Side-chain changes in a minibinder for a SWIM-type domain protein

The starting design is a 63-residue minibinder that lays two helices against a SWIM-type domain-containing protein from Thermoproteota. All structures and outcomes here are computed predictions, and none has been tested by experiment.

Target sequence, possibly one domain of the protein: MTVEARSGGVDAQGYLLARRLGELRDRLRRAIESPSPEARAAQGELRVVRLARMPVELWVVLGRESDYLVVPGTYCSCPHFMIHVLGMGQLEPCYHLVAVELARRTGRFHDLSETLLPEKLADIVLEIVAGARTVTLRRILYGFERSRQRE

Starting binder: MTKKLRLQFEMYLQKIMNTLKAMNDLDDNSPDDDPEVVAEFQRLYRQLKFNIRKMLEIFAAAQ

Predicted starting complex, target first:
């Protein structure tokens, strides 16, 4: 097996990502017209949050088992994005990307981008990339009493 | 987390944000199959993974 036969591996995924992101945006436009039940639920339950506008728009979708970082039309931290969108290229966008696009168009989201302190942003990102649900974000949105009920 | 580890953590967060911005800007402005665009996207993706890994290492050190 040659090195060229492995060009579809991790080092070549940047090429697949660039090509797949172009297709991803086209699929997102179509998915918004007929969103999945999961995307509709995330929007209807107000589980979409904007954390920052600069230097890039950074969003969170609150999930049941995990929470997800999203850059609109570009990136999601979920396993679906990493495996299927980056590696395989034929997949529908994850519902998190769709939910963020719906939220951006309708205005239905929690917007923290003007008030969130940098240290809180860092805590939220840390919790999510470590694979946890973000307690910091839930305390900001819903308060301590709701967080304690989950314990 | 000590103040020193906290500042390092915030530095890697900024690097992650800047990398995501660069990926987003590149995708917005370039043809899908330009080889130079593809190579730069690959570099940015590796950079993103590196900075995320560094953040996780700082988190682990703070345990």

On the binder's first helix, Arg6 forms a salt bridge with target Asp123, while Phe9 and Leu13 cover target Ala122, Val125 and Leu126. Further along, the binder's Met17 meets target Pro55 and Leu58, its Leu20 rests on target Val71 and Tyr75, and its Asp27 and Asp28 pair with target Arg25. The second helix adds mostly hydrophobic contacts through Phe41, Tyr45, Leu48, Leu56 and Phe59.

Each candidate is made from, and compared with, the incumbent, the best design so far. Residues belong to the binder unless marked as the target's.

1. Do Leu20 to Ala and Tyr45 to Leu make the association with the target less stable? Yes, the predicted association is far less stable. No reliable pose emerges, but both side chains shrink, plausibly uncovering target Val71 and Tyr75 at position 20 and target Met82 and Leu86 at position 45.

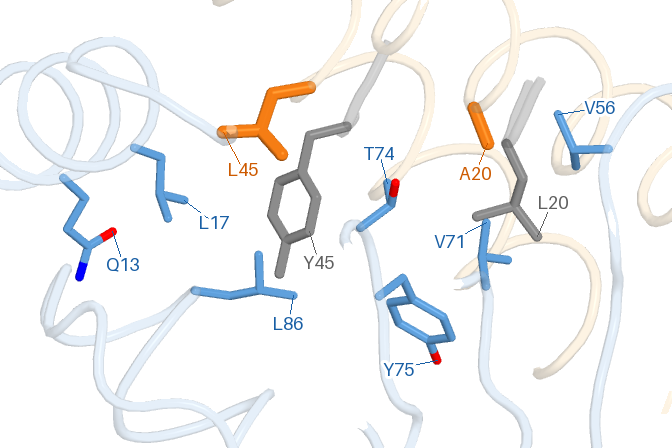
Leu20 to Ala and Tyr45 to Leu, with old side chains gray, new ones orange, and target residues including Val71, Tyr75 and Leu86 blue. Here and below, any dashes link polar atoms that lie close in one sampled model; the text goes by what most predictions agree on, which may be fewer bonds.

2. Would a candidate with Phe9 to Leu, Met23 to Leu and Phe59 to Met bind less well than the incumbent? Yes, it is predicted to. Leu9 keeps target Leu126 but loses target Ala122, and position 23 stays marginal. Met59 adds target Ala130, yet such gains may not repay the loss of two broad aromatic rings.

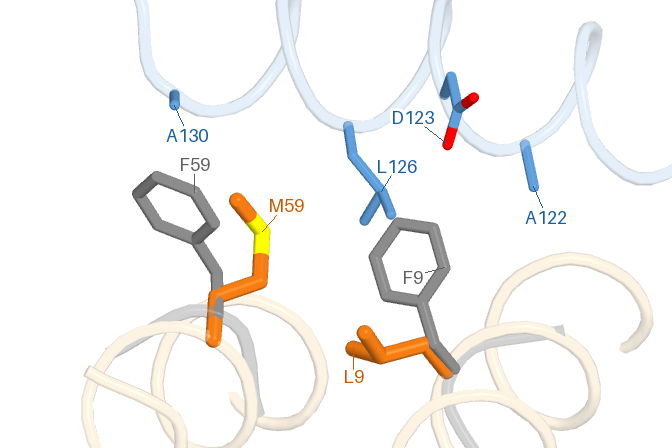
Phe9 to Leu and Phe59 to Met beside target Ala122, Leu126 and Ala130.

3. What's the binding verdict on Arg6 to Tyr with Leu20 to Ala? Unfavorable: much weaker predicted binding. The binder's placement is uncertain, though neutral tyrosine cannot form a salt bridge with target Asp123, and alanine offers little of leucine's packing surface.

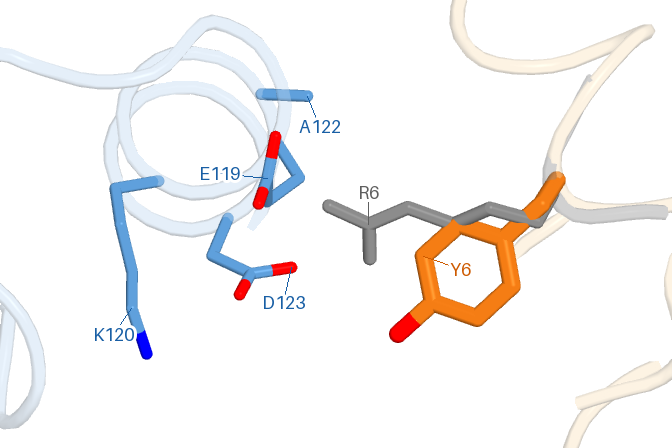
Arg6 to Tyr, laid onto the incumbent's pose, near target Glu119 and Asp123.

4. What's the effect on binding of Asn18 to Glu with Leu20 to Ile? Strongly negative in the prediction, with no dependable pose to explain it. Glutamate brings a charge where Asn18 grazes target Pro55, and isoleucine branches nearer the backbone than leucine; either could disturb the fit.

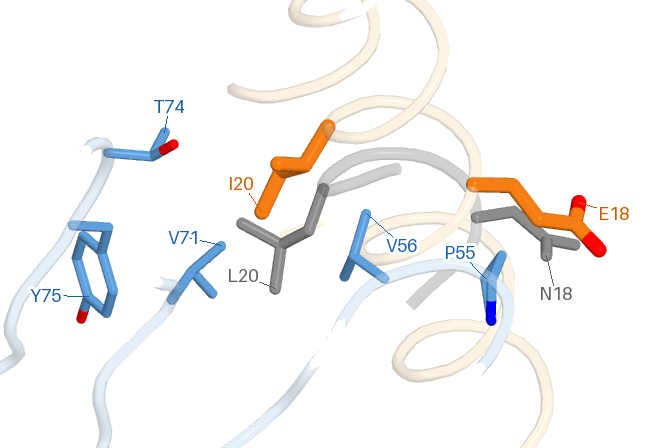
Asn18 to Glu and Leu20 to Ile with target Pro55, Val71 and Tyr75.

5. Would Arg6 to Ala and Phe9 to Trp likely compromise the binder's hold? Yes, the modelled hold is far weaker. Alanine gives up the charge that pairs with target Asp123, and tryptophan may crowd target Ala122 and Leu126, though the complex is too uncertain to confirm this.

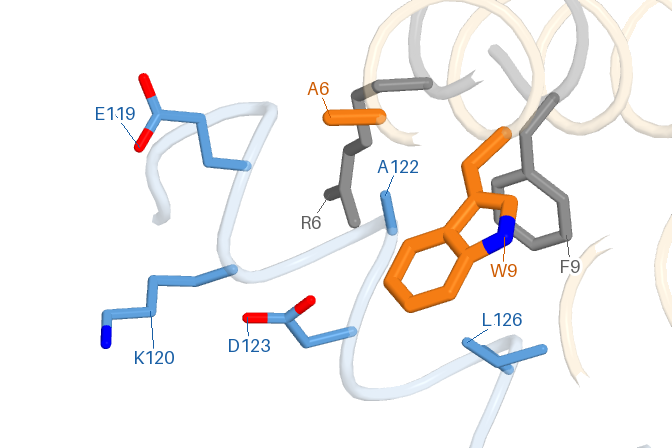
Arg6 to Ala and Phe9 to Trp near target Ala122, Asp123 and Leu126.

6. Is Arg6 to Phe with Phe59 to Val predicted to strengthen or weaken binding? To weaken it greatly. The pair removes the salt-bridging group and the ring lying on target Leu126. With no trustworthy structure, the two effects cannot be separated.

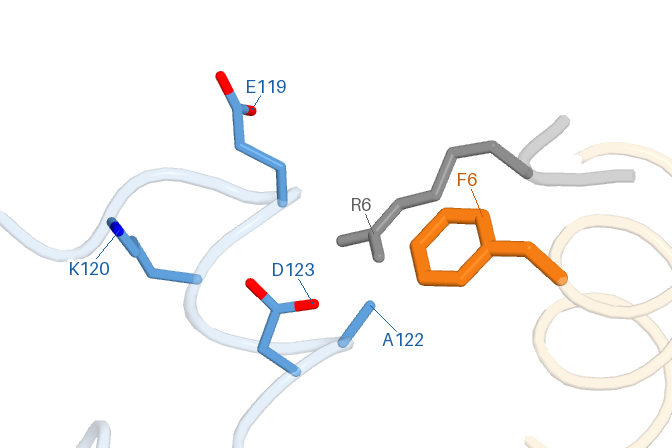
Arg6 to Phe beside target Glu119 and Asp123.

7. Do Lys21 to Met, Asn24 to Tyr and Tyr45 to Leu destabilize the association? Yes, computed stability falls sharply, and the binder finds no clear position. In the incumbent, Lys21 lies against target Pro55 and Val56, and Asn24 hydrogen-bonds to target Arg25 and Thr74. A bulky tyrosine may not suit that polar spot.

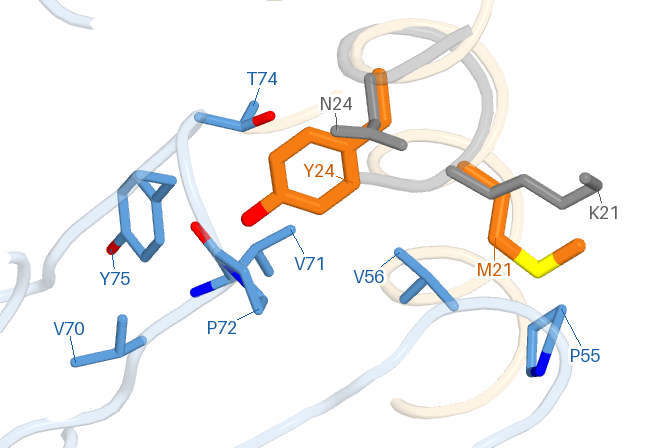
Lys21 to Met and Asn24 to Tyr, laid onto the incumbent's pose, with target Pro55, Val56 and Thr74.

8. Would a candidate with Gln42 to Thr and Tyr45 to Met bind less well? No, it is expected to bind about as well, and the incumbent stays. Met45 covers target Met82 and Leu86 as tyrosine does, suggesting that the ring is dispensable. Thr42 only brushes target Gly14.

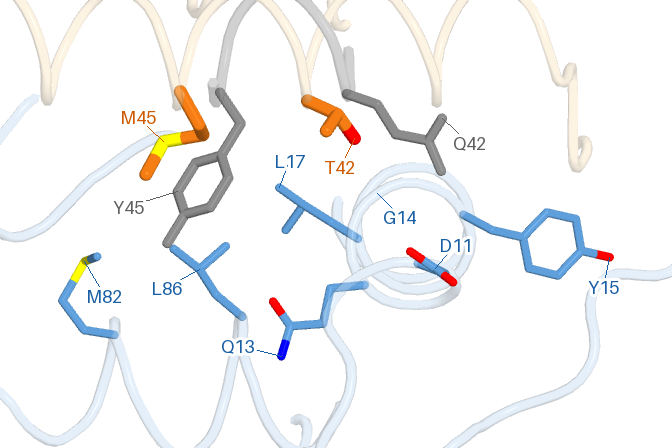
Gln42 to Thr and Tyr45 to Met with target Gly14, Met82 and Leu86.

9. What's the verdict on Met17 to Tyr with Gln42 to Asn? Unfavorable: far weaker predicted binding, without a settled pose. Since Gln42 has no lasting contact, suspicion falls on position 17, where a rigid ring may fit target Pro55 and Leu58 less readily than flexible methionine.

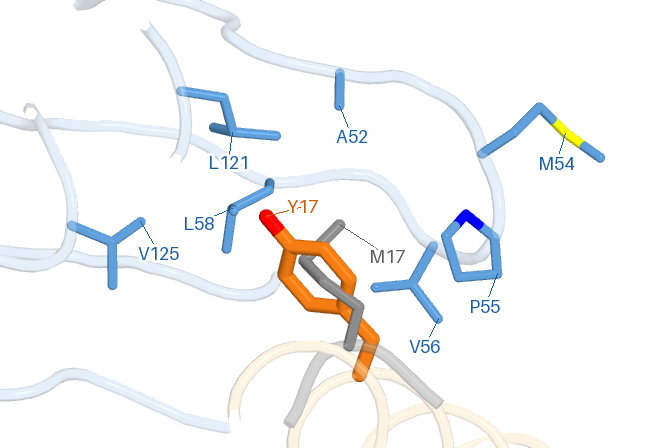
Met17 to Tyr among target Pro55, Val56 and Leu58.

10. What's the predicted effect of Gln42 to Lys with Tyr45 to Met? Neutral, so neither is kept. Lys42 skims target Val10 and Leu17, while Met45 retains target Met82 but loses target Leu86. This part of the interface appears forgiving.

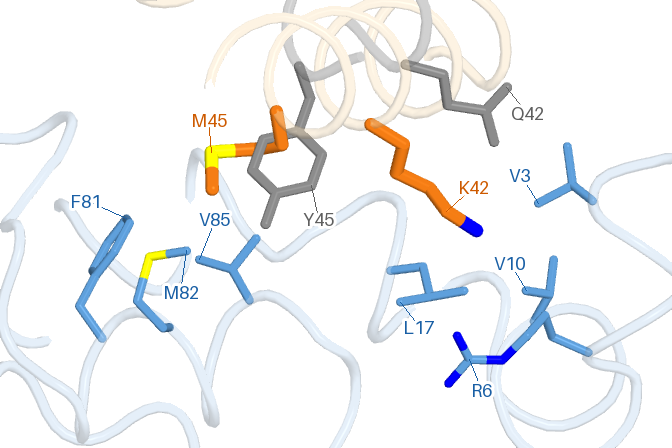
Gln42 to Lys and Tyr45 to Met near target Val10, Leu17 and Met82.

11. Would Arg6 to Phe, Tyr45 to Leu and Leu56 to Glu likely compromise the hold? Yes, severely, according to the prediction. No credible pose is found. Besides losing arginine's charge, the candidate puts a carboxylate where Leu56 meets nonpolar target Val129 and Ala130, probably a costly place to bury one.

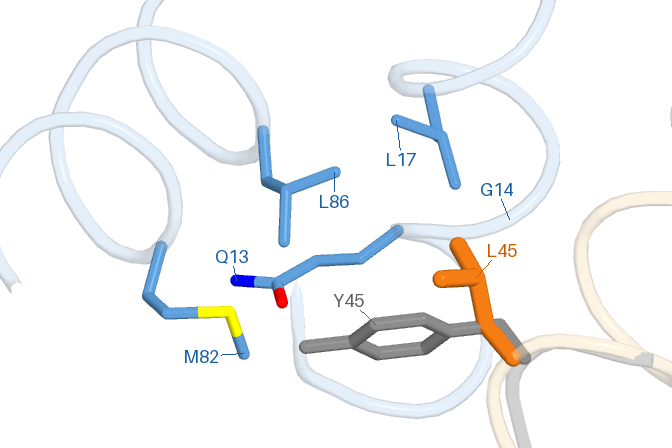
Tyr45 to Leu, laid onto the incumbent's pose, near target Leu17, Met82 and Leu86.

12. Are Met1 to Phe and Ile16 to Phe predicted to strengthen or weaken binding? To strengthen it, and this candidate becomes the incumbent. Ile16 has no steady partner, whereas Phe16 reaches target Leu69 and Val125. Phe1 stays free, so the likelier cause is Phe16 filling unused hydrophobic space. The gain comes despite a shifted pose that separates Arg6 from target Asp123 and Asp27 from target Arg25.

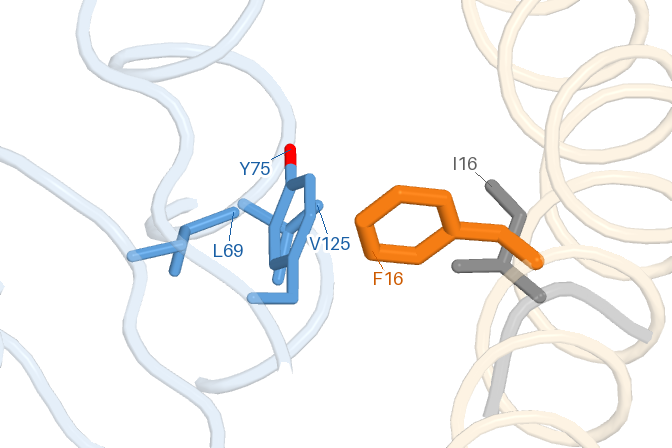
Ile16 to Phe with target Leu69, Tyr75 and Val125.

13. Do Leu56 to Tyr and Phe59 to Val make the association less stable? No, it is predicted to become far more stable, and both are carried forward. Tyr56 keeps target Val129 but leaves target Ala130, while Val59 extends from target Leu126 to both of those residues. The pose shifts again: Phe1 meets target Leu126, and Arg6 regains target Asp123 and hydrogen-bonds to the backbone of target Glu119. Some packing is lost, including Phe16 on target Val125. Moving the bulk from position 59 to 56 may seat the helices better. Val59 also appears in candidate 6, so its value probably depends on its companions.

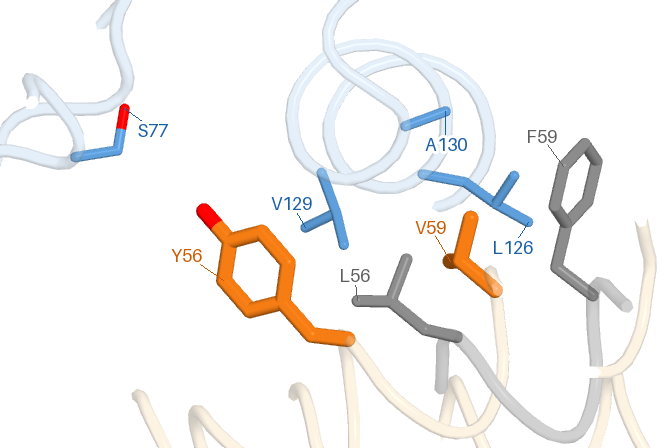
Leu56 to Tyr and Phe59 to Val against target Leu126, Val129 and Ala130.

14. Would a candidate with Asn18 to Leu and Tyr45 to Leu bind less well than the incumbent? No, predicted binding is about equal, and neither is adopted. Tyr45 now touches target Leu17 and Leu86 and hydrogen-bonds to the latter's backbone. Leu45 gives all that up, but new packing of Leu18 on target Pro55 and Lys49 on target Leu86 may compensate.

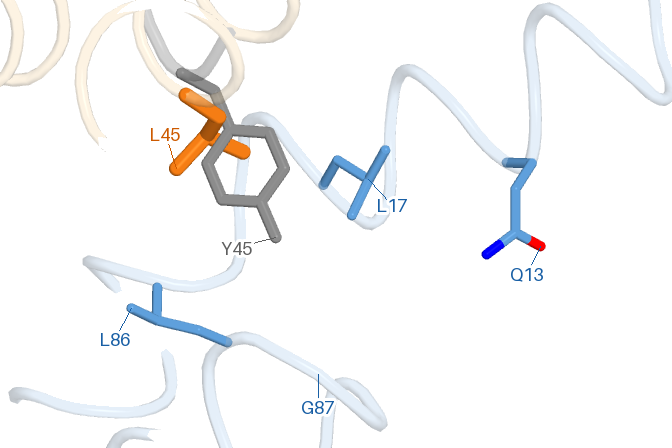
Tyr45 to Leu beside target Leu17 and Leu86.

15. What's the binding verdict on Arg6 to Trp with Val38 to Ile? Unfavorable: much weaker computed binding. Trp6 lies across target Ala122, Asp123 and Leu126 but makes neither arginine's salt bridge nor its backbone hydrogen bond. Ile38 keeps target Tyr15 while losing target Val10 and Gly14, and Phe16 slips off target Leu69. Aromatic bulk seems a poor substitute for charge at position 6.

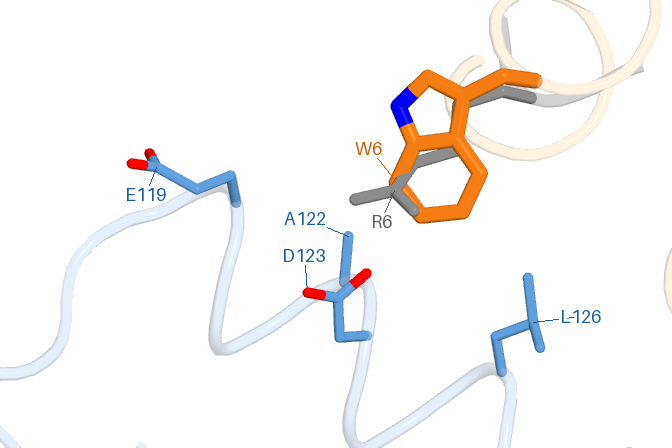
Arg6 to Trp with target Glu119, Asp123 and Leu126.

16. What's the effect on binding of Phe9 to Gly, Ile52 to Leu and Val59 to Ser? Negative, as modelled. Glycine abandons target Val125, Leu126 and Val129, and Leu52 only grazes target Tyr75, on which isoleucine rests. Ser59 hydrogen-bonds to the backbone of target Leu126 but leaves target Val129 and Ala130. The new bond apparently cannot offset so much lost hydrophobic cover.

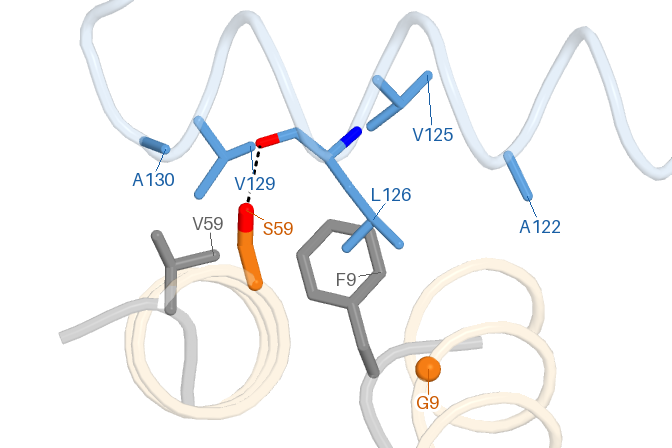
Phe9 to Gly and Val59 to Ser near target Val125, Leu126 and Val129.

17. Would Leu20 to Ile and Asp28 to Glu likely compromise the hold? Unlikely; the predicted hold is about the same, and the incumbent remains. Ile20 trades target Tyr75 for target Val56, Glu28 loses the salt bridge to target Arg25, and Asn24 loses its bond to target Thr74. The contacts do not explain why this costs so little. Candidate 4's result may therefore reflect Glu18 or the earlier background.

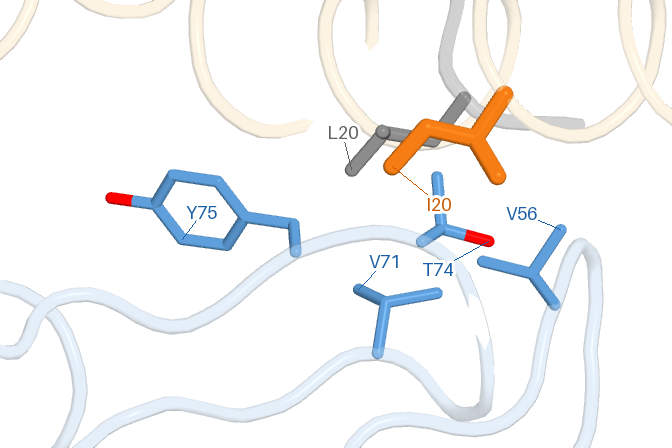
Leu20 to Ile among target Val56, Val71, Thr74 and Tyr75.

18. Are Phe1 to Met, Asp34 to Thr and Tyr45 to Leu predicted to strengthen or weaken binding? To strengthen it, giving a new incumbent. Met1 touches target Leu126 as phenylalanine does, and loop position 34 has no stable contact either way. Leu45 keeps target Leu17 but drops the packing and hydrogen bond with target Leu86. These contacts leave the gain unexplained, and no single mutation can be credited.

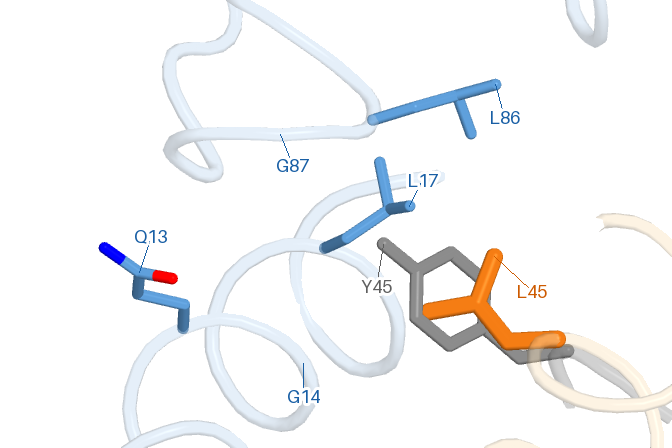
Tyr45 to Leu with target Gly14, Leu17 and Leu86.

19. Do Arg6 to Phe and Met17 to Arg make the association less stable? Yes, predicted stability drops. Phe6 lies against target Glu119, Ala122 and Leu126 without arginine's polar bonds. Arg17 keeps target Pro55, swaps target Val56 for target Leu121 and hydrogen-bonds to the backbone of target Met54. Moving positive charge from an acidic patch to a largely nonpolar one is a plausible cause.

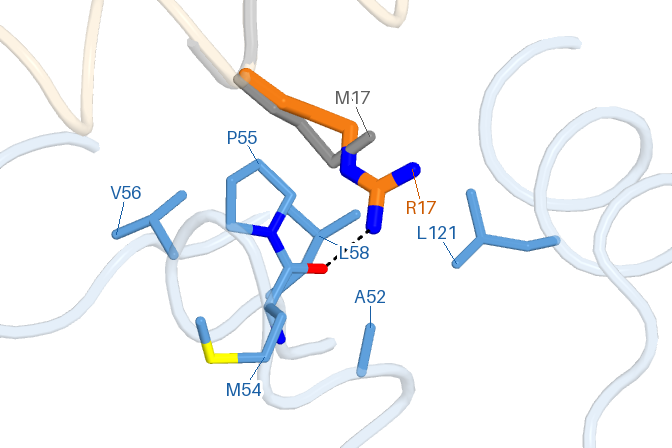
Met17 to Arg near target Met54, Pro55 and Leu121.

The best design overall is candidate 18, predicted to bind far better than the start and modelled with a confident interface. It carries Ile16 to Phe, Asp34 to Thr, Tyr45 to Leu, Leu56 to Tyr and Phe59 to Val.

Its sequence: MTKKLRLQFEMYLQKFMNTLKAMNDLDDNSPDDTPEVVAEFQRLLRQLKFNIRKMYEIVAAAQ

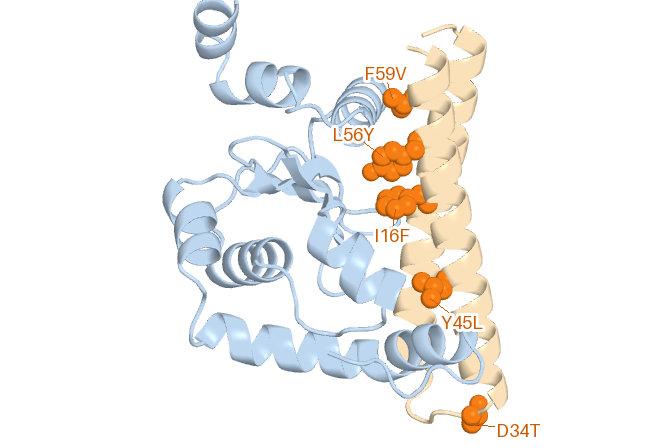
The final complex, with the target pale blue, the binder pale orange and side chains that differ from the start as orange spheres.

The predictions favor a hydrophobic binder face flanked by complementary charges. Phe9, Leu13, Tyr56 and Val59 cover the target helix from Ala122 to Ala130, with the ring at 56 and the smaller residue at 59 favored as a pair. Phe16, Leu20 and Ile52 cover the target's strand residues Leu69, Val71 and Tyr75. Flexible Met17 lies on target Pro55 and Val56, and Phe41 on target Leu17, Ala18 and Leu21. Around this core, Arg6 pairs with target Asp123, Asp27 and Asp28 with target Arg25, and Asp33 with target Arg19, while Asn24 supplies hydrogen bonds. Positions 28, 42 and 45 appear more tolerant of change.

The predictions disfavor every candidate that replaces Arg6, Phe9 or Met17, along with those carrying alanine at 20, tyrosine at 24, serine at 59, or glutamate at 18 or 56. Since these mutations always come with others, each warning is an inference. Together they favor keeping a positive charge beside the target's acidic patch and well-fitted, uncharged side chains over its nonpolar surface.